# Side-chain replacements in a nanobody against a Streptomyces anti-sigma factor antagonist

The target, an anti-sigma factor antagonist from Streptomyces: MSPLKITVRGAATGPVVEISGDLDYSSATELRETLPTLALRPGGRLVLDLARMTFCDSSGITALIAARNHALDAGADMALAAVPAHTLRILHIVGLDQIFPLLPSSDSDSGSENAALS

The starting nanobody binder, numbered sequentially along its chain: DVQLVESGGGLVQAGGSLGLSCAASGTITNILRMGWYRQAPGKQREMVATSLAGLLTDYADSAKGRFTISRDNAKNTVYLQMNSLKPEDTAVYYCNYLQLIRGYDVLDYWGQGTQVTVSS

Here is the predicted structure of the unmutated complex.
């Protein structure tokens, strides 16, 4: 078991939420409770950095969708950064790769989407 | 061993309504997606509506505005309310559950299907 750890940092377009450990039934609430504390603004972007996420079950996927809904409610969008291969496979199977913008790393979240280079 | 049990199919006049339900006959966890598919005679099975995690719904273009999917996770049950039915909606309707299992794999469960017939 890898305890969930959430670290929030700011970037030019909005908050970056770094997730490490297991995002699952027992831990997904921590992410959901972090969402209202984020400084999201219309036209901004929430980035969930999944580089250090070690496990993600259906409750974890649900929490990612809930995070997207939160960002959309605030007039922002959301992207996933550095999605681990095991989670990316599940996203592809269910079509969420068509819903979530996918970034190679959270460093690419500065500036506009396609104009932002490292 | 999990079995999906569908109900609610039947014969209805064009413009009418039907409600379909599908329940799992056992304990099943980690269900990522529940959905309804249909197959008309001589056609391929097609998606009608899906509910992903209870938070995202997707509808075929032919169903938008007329059909509503809902799910009750506590009962492992998915519903399809079909309004404003057309003869083109005539098909066998199947429910489908997608379970996320260990090893980052998925397992599909399918019902046996329920006939919906819409007369003109």
């Amino acid at each position: 078991m890898s305890p969930l750890k959430i670290t929030v940092r700011g970037a030019a377009t909005g908050p970056v939420v770094e997730i490490s450990g297991d995002l699952d039934y027992s831990s997904a609430t921590e992410l959901r409770e972090t969402l209202p504390t984020l400084a999201l603004r219309p036209g901004g972007r929430l980035v969930l950095d999944l580089a250090r996420m070690t496990f993600c079950d259906s409750s974890g996927i649900t929490a990612l969708i809930a995070a997207r809904n939160h960002a959309l409610d605030a007039g922002a969008d959301m992207a996933l950064a550095a999605v681990p291969a095991h989670t990316l496979r599940i996203l592809h199977i269910v079509g969420l790769d068509q819903i979530f913008p996918l970034l190679p790393s959270s460093d690419s979240d500065s500036g506009s989407e396609n104009a932002a280079l490292s | 061993d999990v079995q999906l049990v569908e109900s609610g199919g039947g014969l209805v006049q064009a413009g009418g309504s039907l409600g379909l339900s599908c329940a799992a006959s056992g304990t099943i966890t980690n269900i990522l997606r529940m959905g309804w598919y249909r197959q008309a005679p001589g056609k391929q099975r097609e998606m009608v509506a899906t509910s992903l995690a209870g938070l995202l719904t997707d509808y075929a273009d032919s169903a938008k505005g007329r059909f509503t999917i809902s799910r009750d996770n506590a009962k492992n049950t998915v519903y399809l309310q079909m309004n404003s039915l057309k003869p083109e909606d005539t098909a066998v309707y199947y429910c489908n559950y997608l379970q996320l299992i260990r090893g980052y794999d998925v397992l599909d469960y399918w019902g046996q299907g329920t006939q919906v017939t819409v007369s003109s």

Nothing here comes from a binding measurement; every structure and outcome is a prediction.

## Y104→H

In the binder's CDR3 loop, Y104 rests against target F55, H86 and I90, and its backbone hydrogen-bonds to target R89. On predicted binding, is Y104→H one to keep or toss?

Prediction: Keep; binding improves, and this mutant becomes the baseline. H104 retains the H86 contact and the backbone bond but gives up F55 and I90, while binder N30 gains packing on target S58. A smaller, more polar side chain may suit this spot.

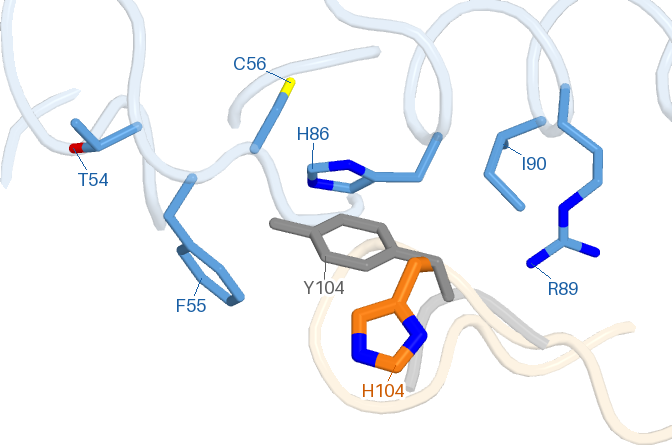
Y104→H near target F55, H86, R89 and I90, with the old side chain gray, the new one orange and target residues blue. Dashes in these pictures mark polar contacts in a single prediction; the text follows the consensus of the predictions, so the two can differ.

## L98→Y, G103→S and D105→S

Binder L98 grazes target I93 and V94, G103 grazes target F55, C56, H86 and I90, and D105 forms a salt bridge with target R89. What would you expect these CDR3 replacements to do to binding?

Prediction: Probably weaken it greatly. Y98 packs against target I93 and S103 against target F55 and C56, but neutral S105 cannot form the salt bridge. Binder N30 also loses its packing and backbone bond with target S58. These losses plausibly outweigh the added packing.

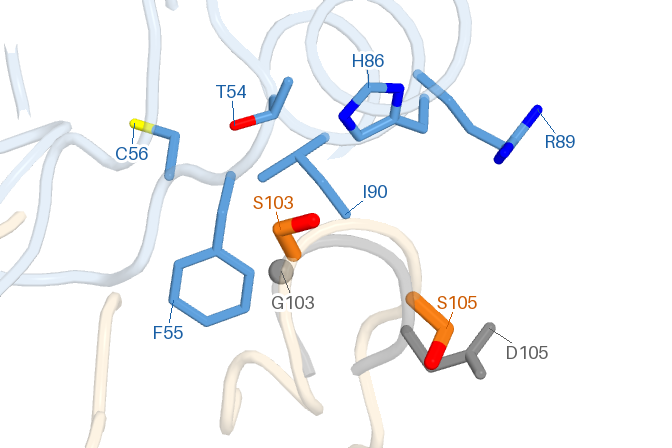
G103→S and D105→S beside target F55, C56, R89 and I90.

## L55→F, L56→R and G103→I

In the binder's CDR2, L55 lies against target T62, I65 and A66, and L56 against target I65. Binder G103 skims the target around F55. Is predicted binding preserved with these replacements?

Prediction: No, it is sharply reduced. No reliable bound arrangement emerges, so the cause is uncertain. A charge beside nonpolar I65, or extra bulk at either other position, could be responsible.

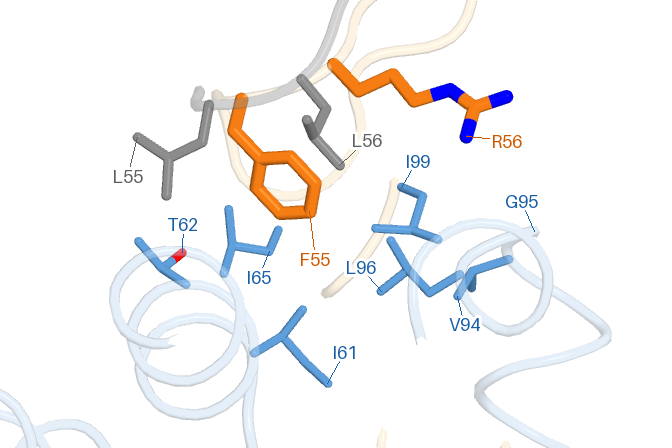
L55→F and L56→R with target T62, I65, L96 and I99.

## I31→L, G103→S and D105→Y

Binder I31, in CDR1, brushes target S58, G103 sits lightly by target F55 and C56, and D105 pairs with target R89. Do these replacements give better predicted affinity than the baseline has?

Prediction: No, far poorer affinity. The mutant cannot be placed on the target with confidence. Tyrosine lacks the charge that complements R89, a plausible cost, although the replacements cannot be judged separately.

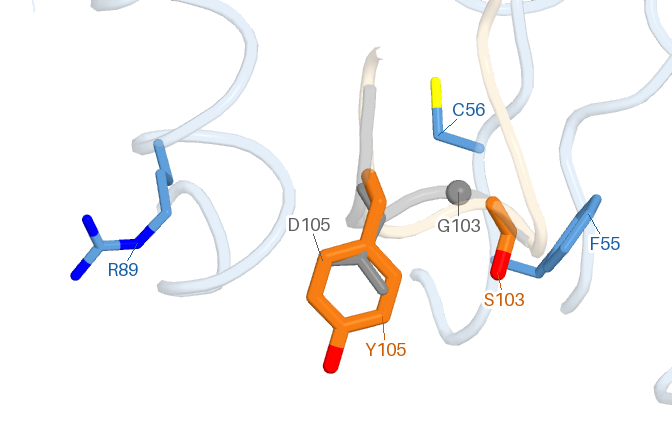
G103→S and D105→Y near target F55, C56 and R89.

## L56→Y

Binder L56 leans on I65 in a target helix. With L56→Y as the only difference from the baseline, would modelled binding remain the same?

Prediction: No, it would decrease greatly. Y56 packs against target I99 instead, and binder N30 stops packing against target S58. With its present neighbors, the larger ring may disturb how the binder sits.

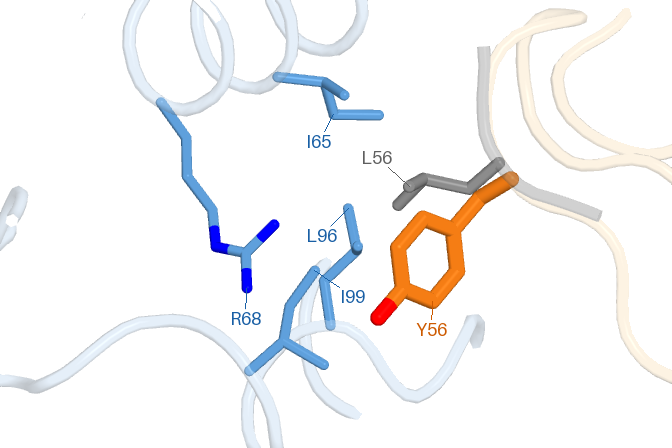
L56→Y among target I65, R68, L96 and I99.

## N30→K

Binder N30, in CDR1, packs against target D57 and S58 and hydrogen-bonds to the backbone and side chain of S58. Judging by predicted binding, keep or toss N30→K?

Prediction: Toss; binding worsens greatly. K30 only brushes target Y25 and S58, and the salt bridge from binder D105 to target R89 also disappears. Lysine is probably too long to reproduce asparagine's close hydrogen bonding.

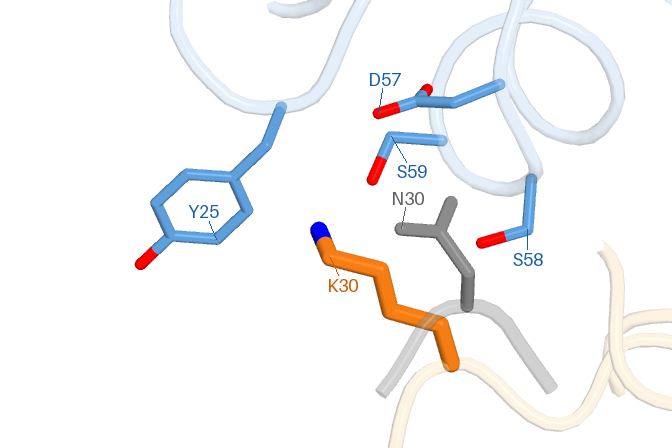
N30→K beside target Y25, D57, S58 and S59.

## L98→N

Binder L98 makes only glancing contact with target I93 and V94. What, if anything, would you expect L98→N to do to binding strength?

Prediction: Probably weaken it severely. No dependable bound structure results, and the light original contacts do not explain so large an effect. Leucine may help support CDR3 in a way that depends on both its shape and its nonpolar character.

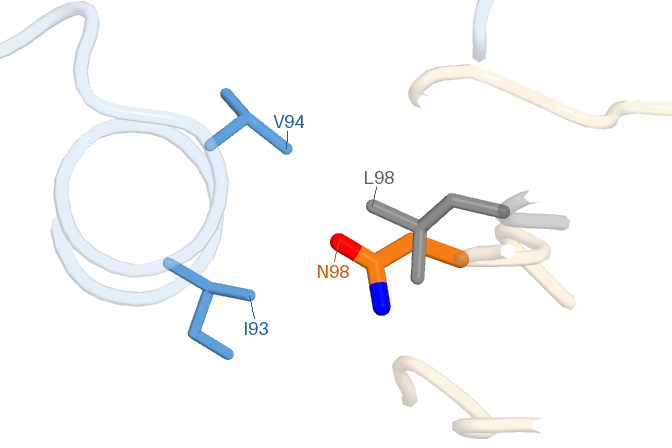
L98→N next to target I93 and V94.

## A53→L, L55→I and L107→K

Binder A53 touches target T62, L55 covers target T62, I65 and A66, and L107 has no lasting target contact. Does modelled binding hold up under these replacements?

Prediction: It holds up and improves, making this mutant the baseline. L53 reaches target S58 and I61, I55 stays on target I65, and K107 remains without a steady partner. Binder L32 and L56 lose their packing on target I61 and I65, respectively. Leucine at 53 may cover the helix better than alanine, but no replacement can be credited alone.

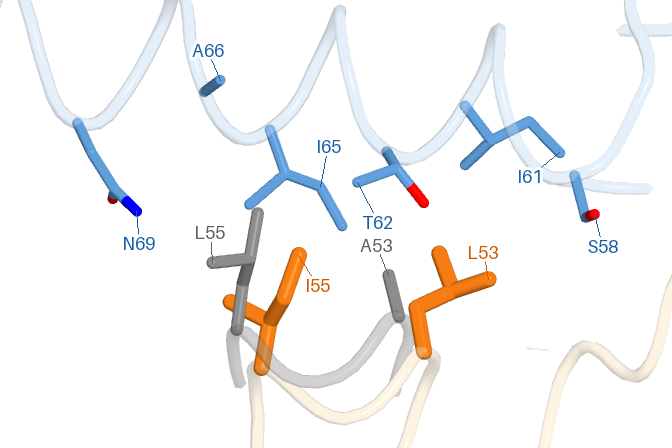
A53→L and L55→I along target S58, I61, T62 and I65.

## L52→F, L53→S and G103→S

Binder L52 sits against target V94 and L96, and L53 against target S58 and I61, while G103 skims target F55 and C56. Is this mutant's computed affinity better than the baseline's?

Prediction: No, it is much poorer. Yet F52 adds target I65, S53 hydrogen-bonds to target T62, S103 packs against target F55 and C56, and binder L32 and I55 gain contacts too. The contacts do not readily explain the drop; losing leucine's bulk at 53 or glycine's flexibility at 103 might.

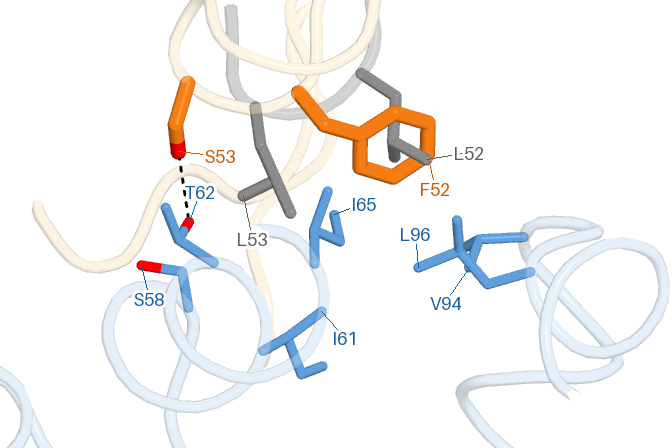
L52→F and L53→S facing target I61, T62, I65, V94 and L96.

## L52→I, L100→T and D105→S

Binder L52 contacts target V94 and L96, L100 contacts target D57 and I90, and D105 pairs with target R89. Would predicted binding stay the same after these replacements?

Prediction: No, it would fall steeply. I52 retains only V94, T100 retains only I90, and the R89 salt bridge is gone, as is binder N30's bond to the target S58 backbone. New contacts, including a salt bridge from binder R102 to target D22, apparently cannot compensate.

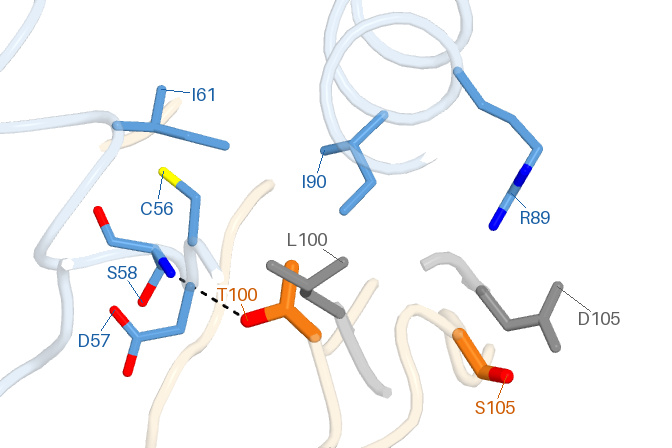
L100→T and D105→S with target D57, R89 and I90.

## I55→A, G103→T and H104→G

Binder I55 packs against target I65, and G103 lies lightly by target F55. Binder H104 touches target H86 and bonds through its backbone to target R89. For predicted binding, is this set a keep or a toss?

Prediction: Toss; binding worsens. A55 hardly reaches I65, T103 just grazes R89, and G104 holds the backbone bond but loses H86. Trimming the side chains at 55 and 104 probably removes useful packing.

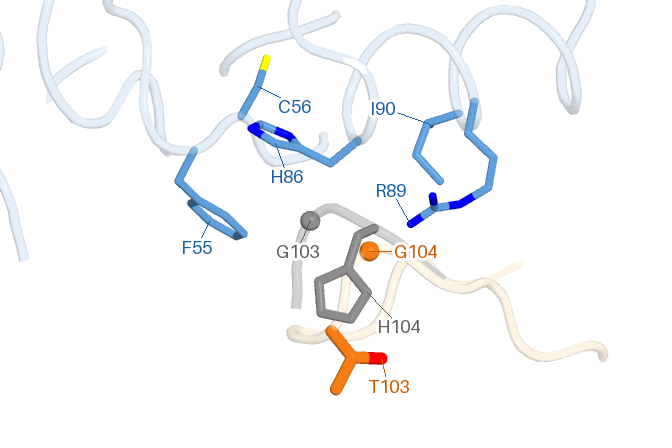
G103→T and H104→G near target F55, H86 and R89.

## L53→I, I55→R and L56→I

Binder L53 meets target S58 and I61, I55 meets target I65, and L56 now only brushes target I65, L96 and I99. How would you expect these replacements to affect binding?

Prediction: Probably weaken it greatly. I53 keeps the same partners and I56 settles against I65 and I99, but R55 finds no stable contact. Exchanging a nonpolar contact for a charged side chain at 55 is the likeliest cause, though it is not isolated.

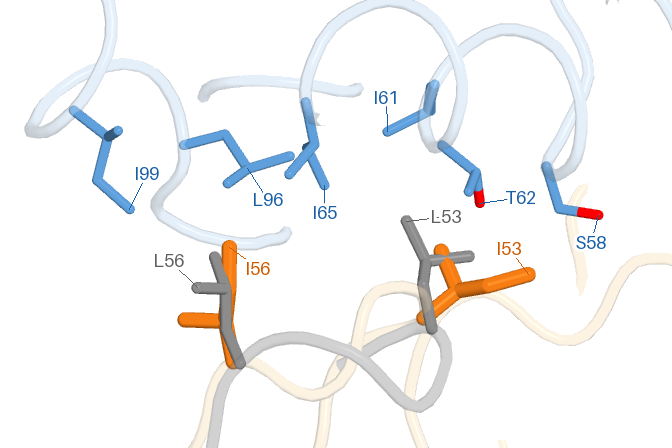
L53→I and L56→I beside target S58, I61, I65 and I99.

## N30→S

Binder N30 packs against target S58 and hydrogen-bonds to its backbone and side chain. Is predicted binding preserved in the N30→S mutant?

Prediction: No, it is greatly reduced. S30 keeps the hydrogen bonds but loses the packing, while binder L32 gains contact with target I90. This suggests that asparagine's fit matters beyond its bonds, although the contact change is small for such a drop.

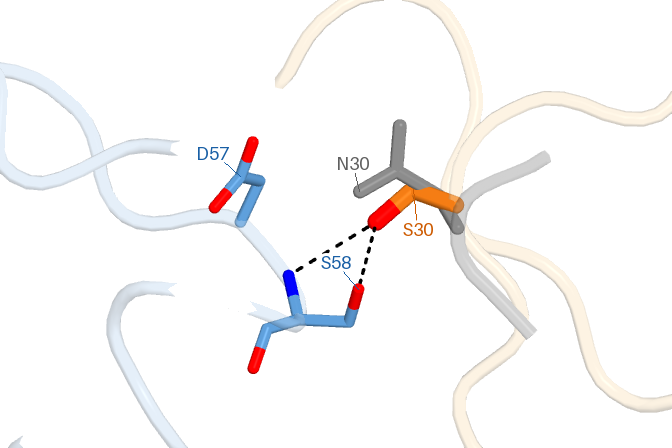
N30→S next to target D57 and S58.

## L52→P, R102→G and D105→G

Binder L52 rests on target V94 and L96, R102 grazes target F55, and D105 bridges to target R89. Do these replacements raise predicted affinity above the baseline's?

Prediction: No, affinity is poorer. P52 scarcely reaches V94, G102 still grazes F55, and G105 only skims target R89 and I90. Lost nonpolar packing and the missing charge pair probably both contribute.

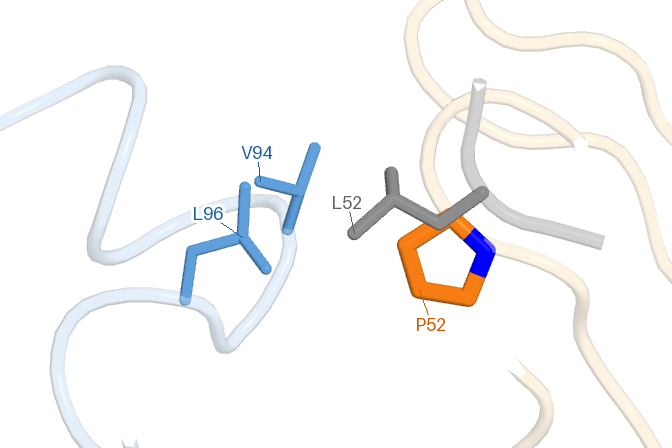
L52→P opposite target V94 and L96.

## N30→W, R33→K and L52→K

Binder N30 bonds to target S58, R33 lightly touches target I93 and V94, and L52 packs against target V94 and L96. If only these residues changed, would computed binding remain the same?

Prediction: No, it would decrease sharply. The binder's placement becomes uncertain. Tryptophan may be too large for the site at S58, and lysine at 52 would bring a charge to a nonpolar patch.

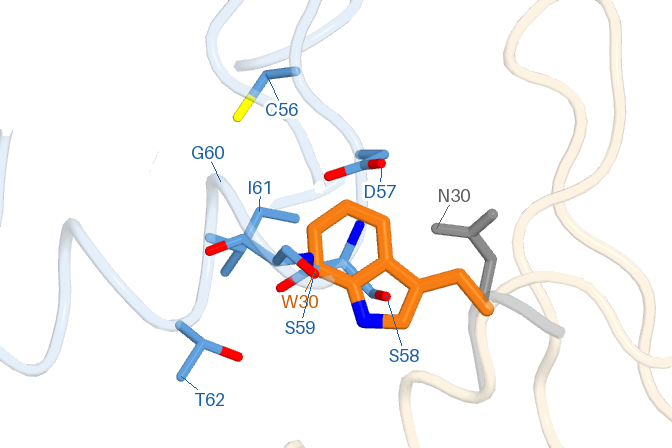
N30→W overlaid on the baseline's pose, near target D57, S58, S59 and I61.

## N30→K, L52→F and R102→Y

In the baseline, N30 hydrogen-bonds to target S58, L52 lies on target V94 and L96, and R102 brushes target F55. Going by expected binding, keep or toss this mutant?

Prediction: Toss; binding is far worse. There is no trustworthy complex to inspect. N30→K is damaging alone in an earlier baseline, which makes it the leading suspect here.

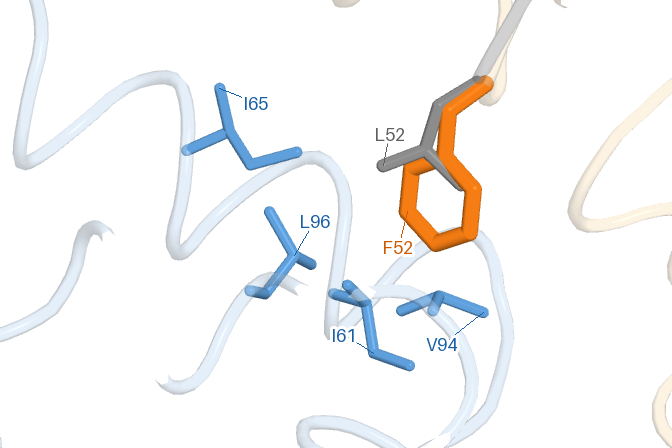
L52→F overlaid on the baseline's pose, with target I61, I65, V94 and L96.

## I31→V, L56→Y and H104→Q

Binder I31 grazes target S58, and L56 grazes target I65, L96 and I99. Binder H104 contacts target H86, with a backbone bond to target R89. What would you expect these replacements to do to binding?

Prediction: Probably strengthen it, so this mutant becomes the baseline. Y56 packs across I65, L96 and I99, Q104 preserves histidine's contacts, and V31 has no steady target partner. The ring plausibly fills out this nonpolar patch. Since L56→Y alone does badly in an earlier baseline, any benefit seems to depend on context, perhaps binder L53 and I55 or the accompanying replacements.

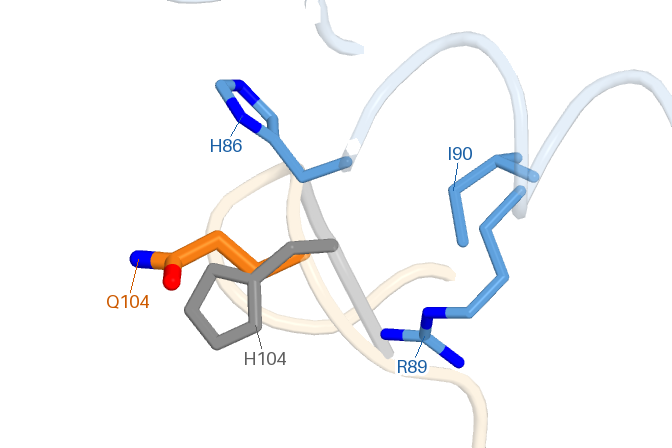
H104→Q beside target H86, R89 and I90.

## I55→E, G103→Y and V106→I

Binder I55 touches target I65, V106 touches target I93, and G103 skims target F55, C56, H86 and I90. Is modelled binding preserved in this mutant?

Prediction: No, it is much reduced. E55 still meets I65, Y103 only brushes F55 and H86, and I106 adds I90. Binder R33 and Q104 also gain contacts, so lost contacts do not explain the result. A carboxylate against nonpolar I65, or the loss of glycine's flexibility, may be the cost.

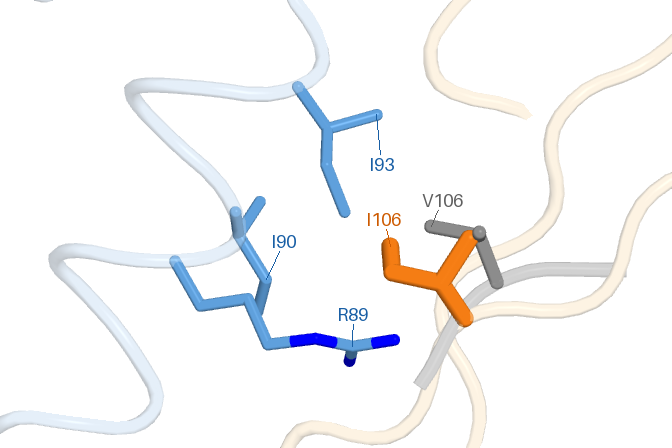
V106→I near target R89, I90 and I93.

## The final design

The best design is the I31→V, L56→Y, H104→Q mutant, predicted to bind far better than the starting nanobody. Relative to the start, it carries I31→V, A53→L, L55→I, L56→Y, Y104→Q and L107→K.

Its sequence: DVQLVESGGGLVQAGGSLGLSCAASGTITNVLRMGWYRQAPGKQREMVATSLLGIYTDYADSAKGRFTISRDNAKNTVYLQMNSLKPEDTAVYYCNYLQLIRGQDVKDYWGQGTQVTVSS

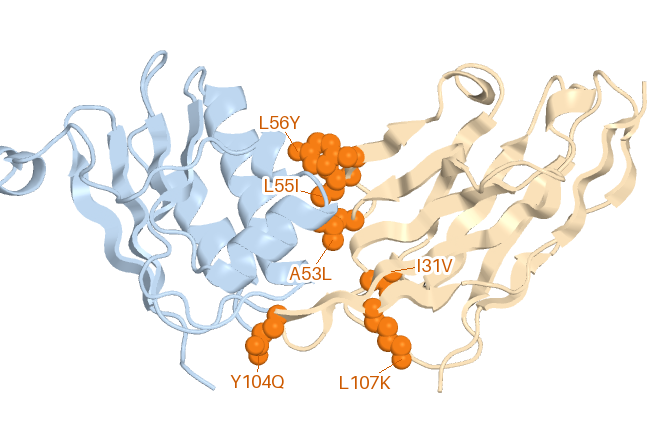
The whole final complex, with the target pale blue, the binder pale orange and side chains that differ from the start as orange spheres.

## What this target wants from a binder

The predictions favor nonpolar coverage of the target's helices. In CDR2, that means L52 on target V94 and L96, L53 on target I61, I55 on target I65 and, in this setting, Y56 across target I65, L96 and I99. Binder L32, L100 and V106 extend the coverage over target V94, I90 and I93, respectively.

They also favor specific polar partners: asparagine at binder 30 for target S58, aspartate at 105 for target R89, and histidine or glutamine at 104 beside target H86.

Lysine or serine at binder 30 and asparagine at 98 are disfavored even alone. Charges at 55, removal of D105 and replacement of L52 or G103 also look best avoided, though that evidence comes only from combined replacements. Extra contacts do not by themselves mean better predicted binding.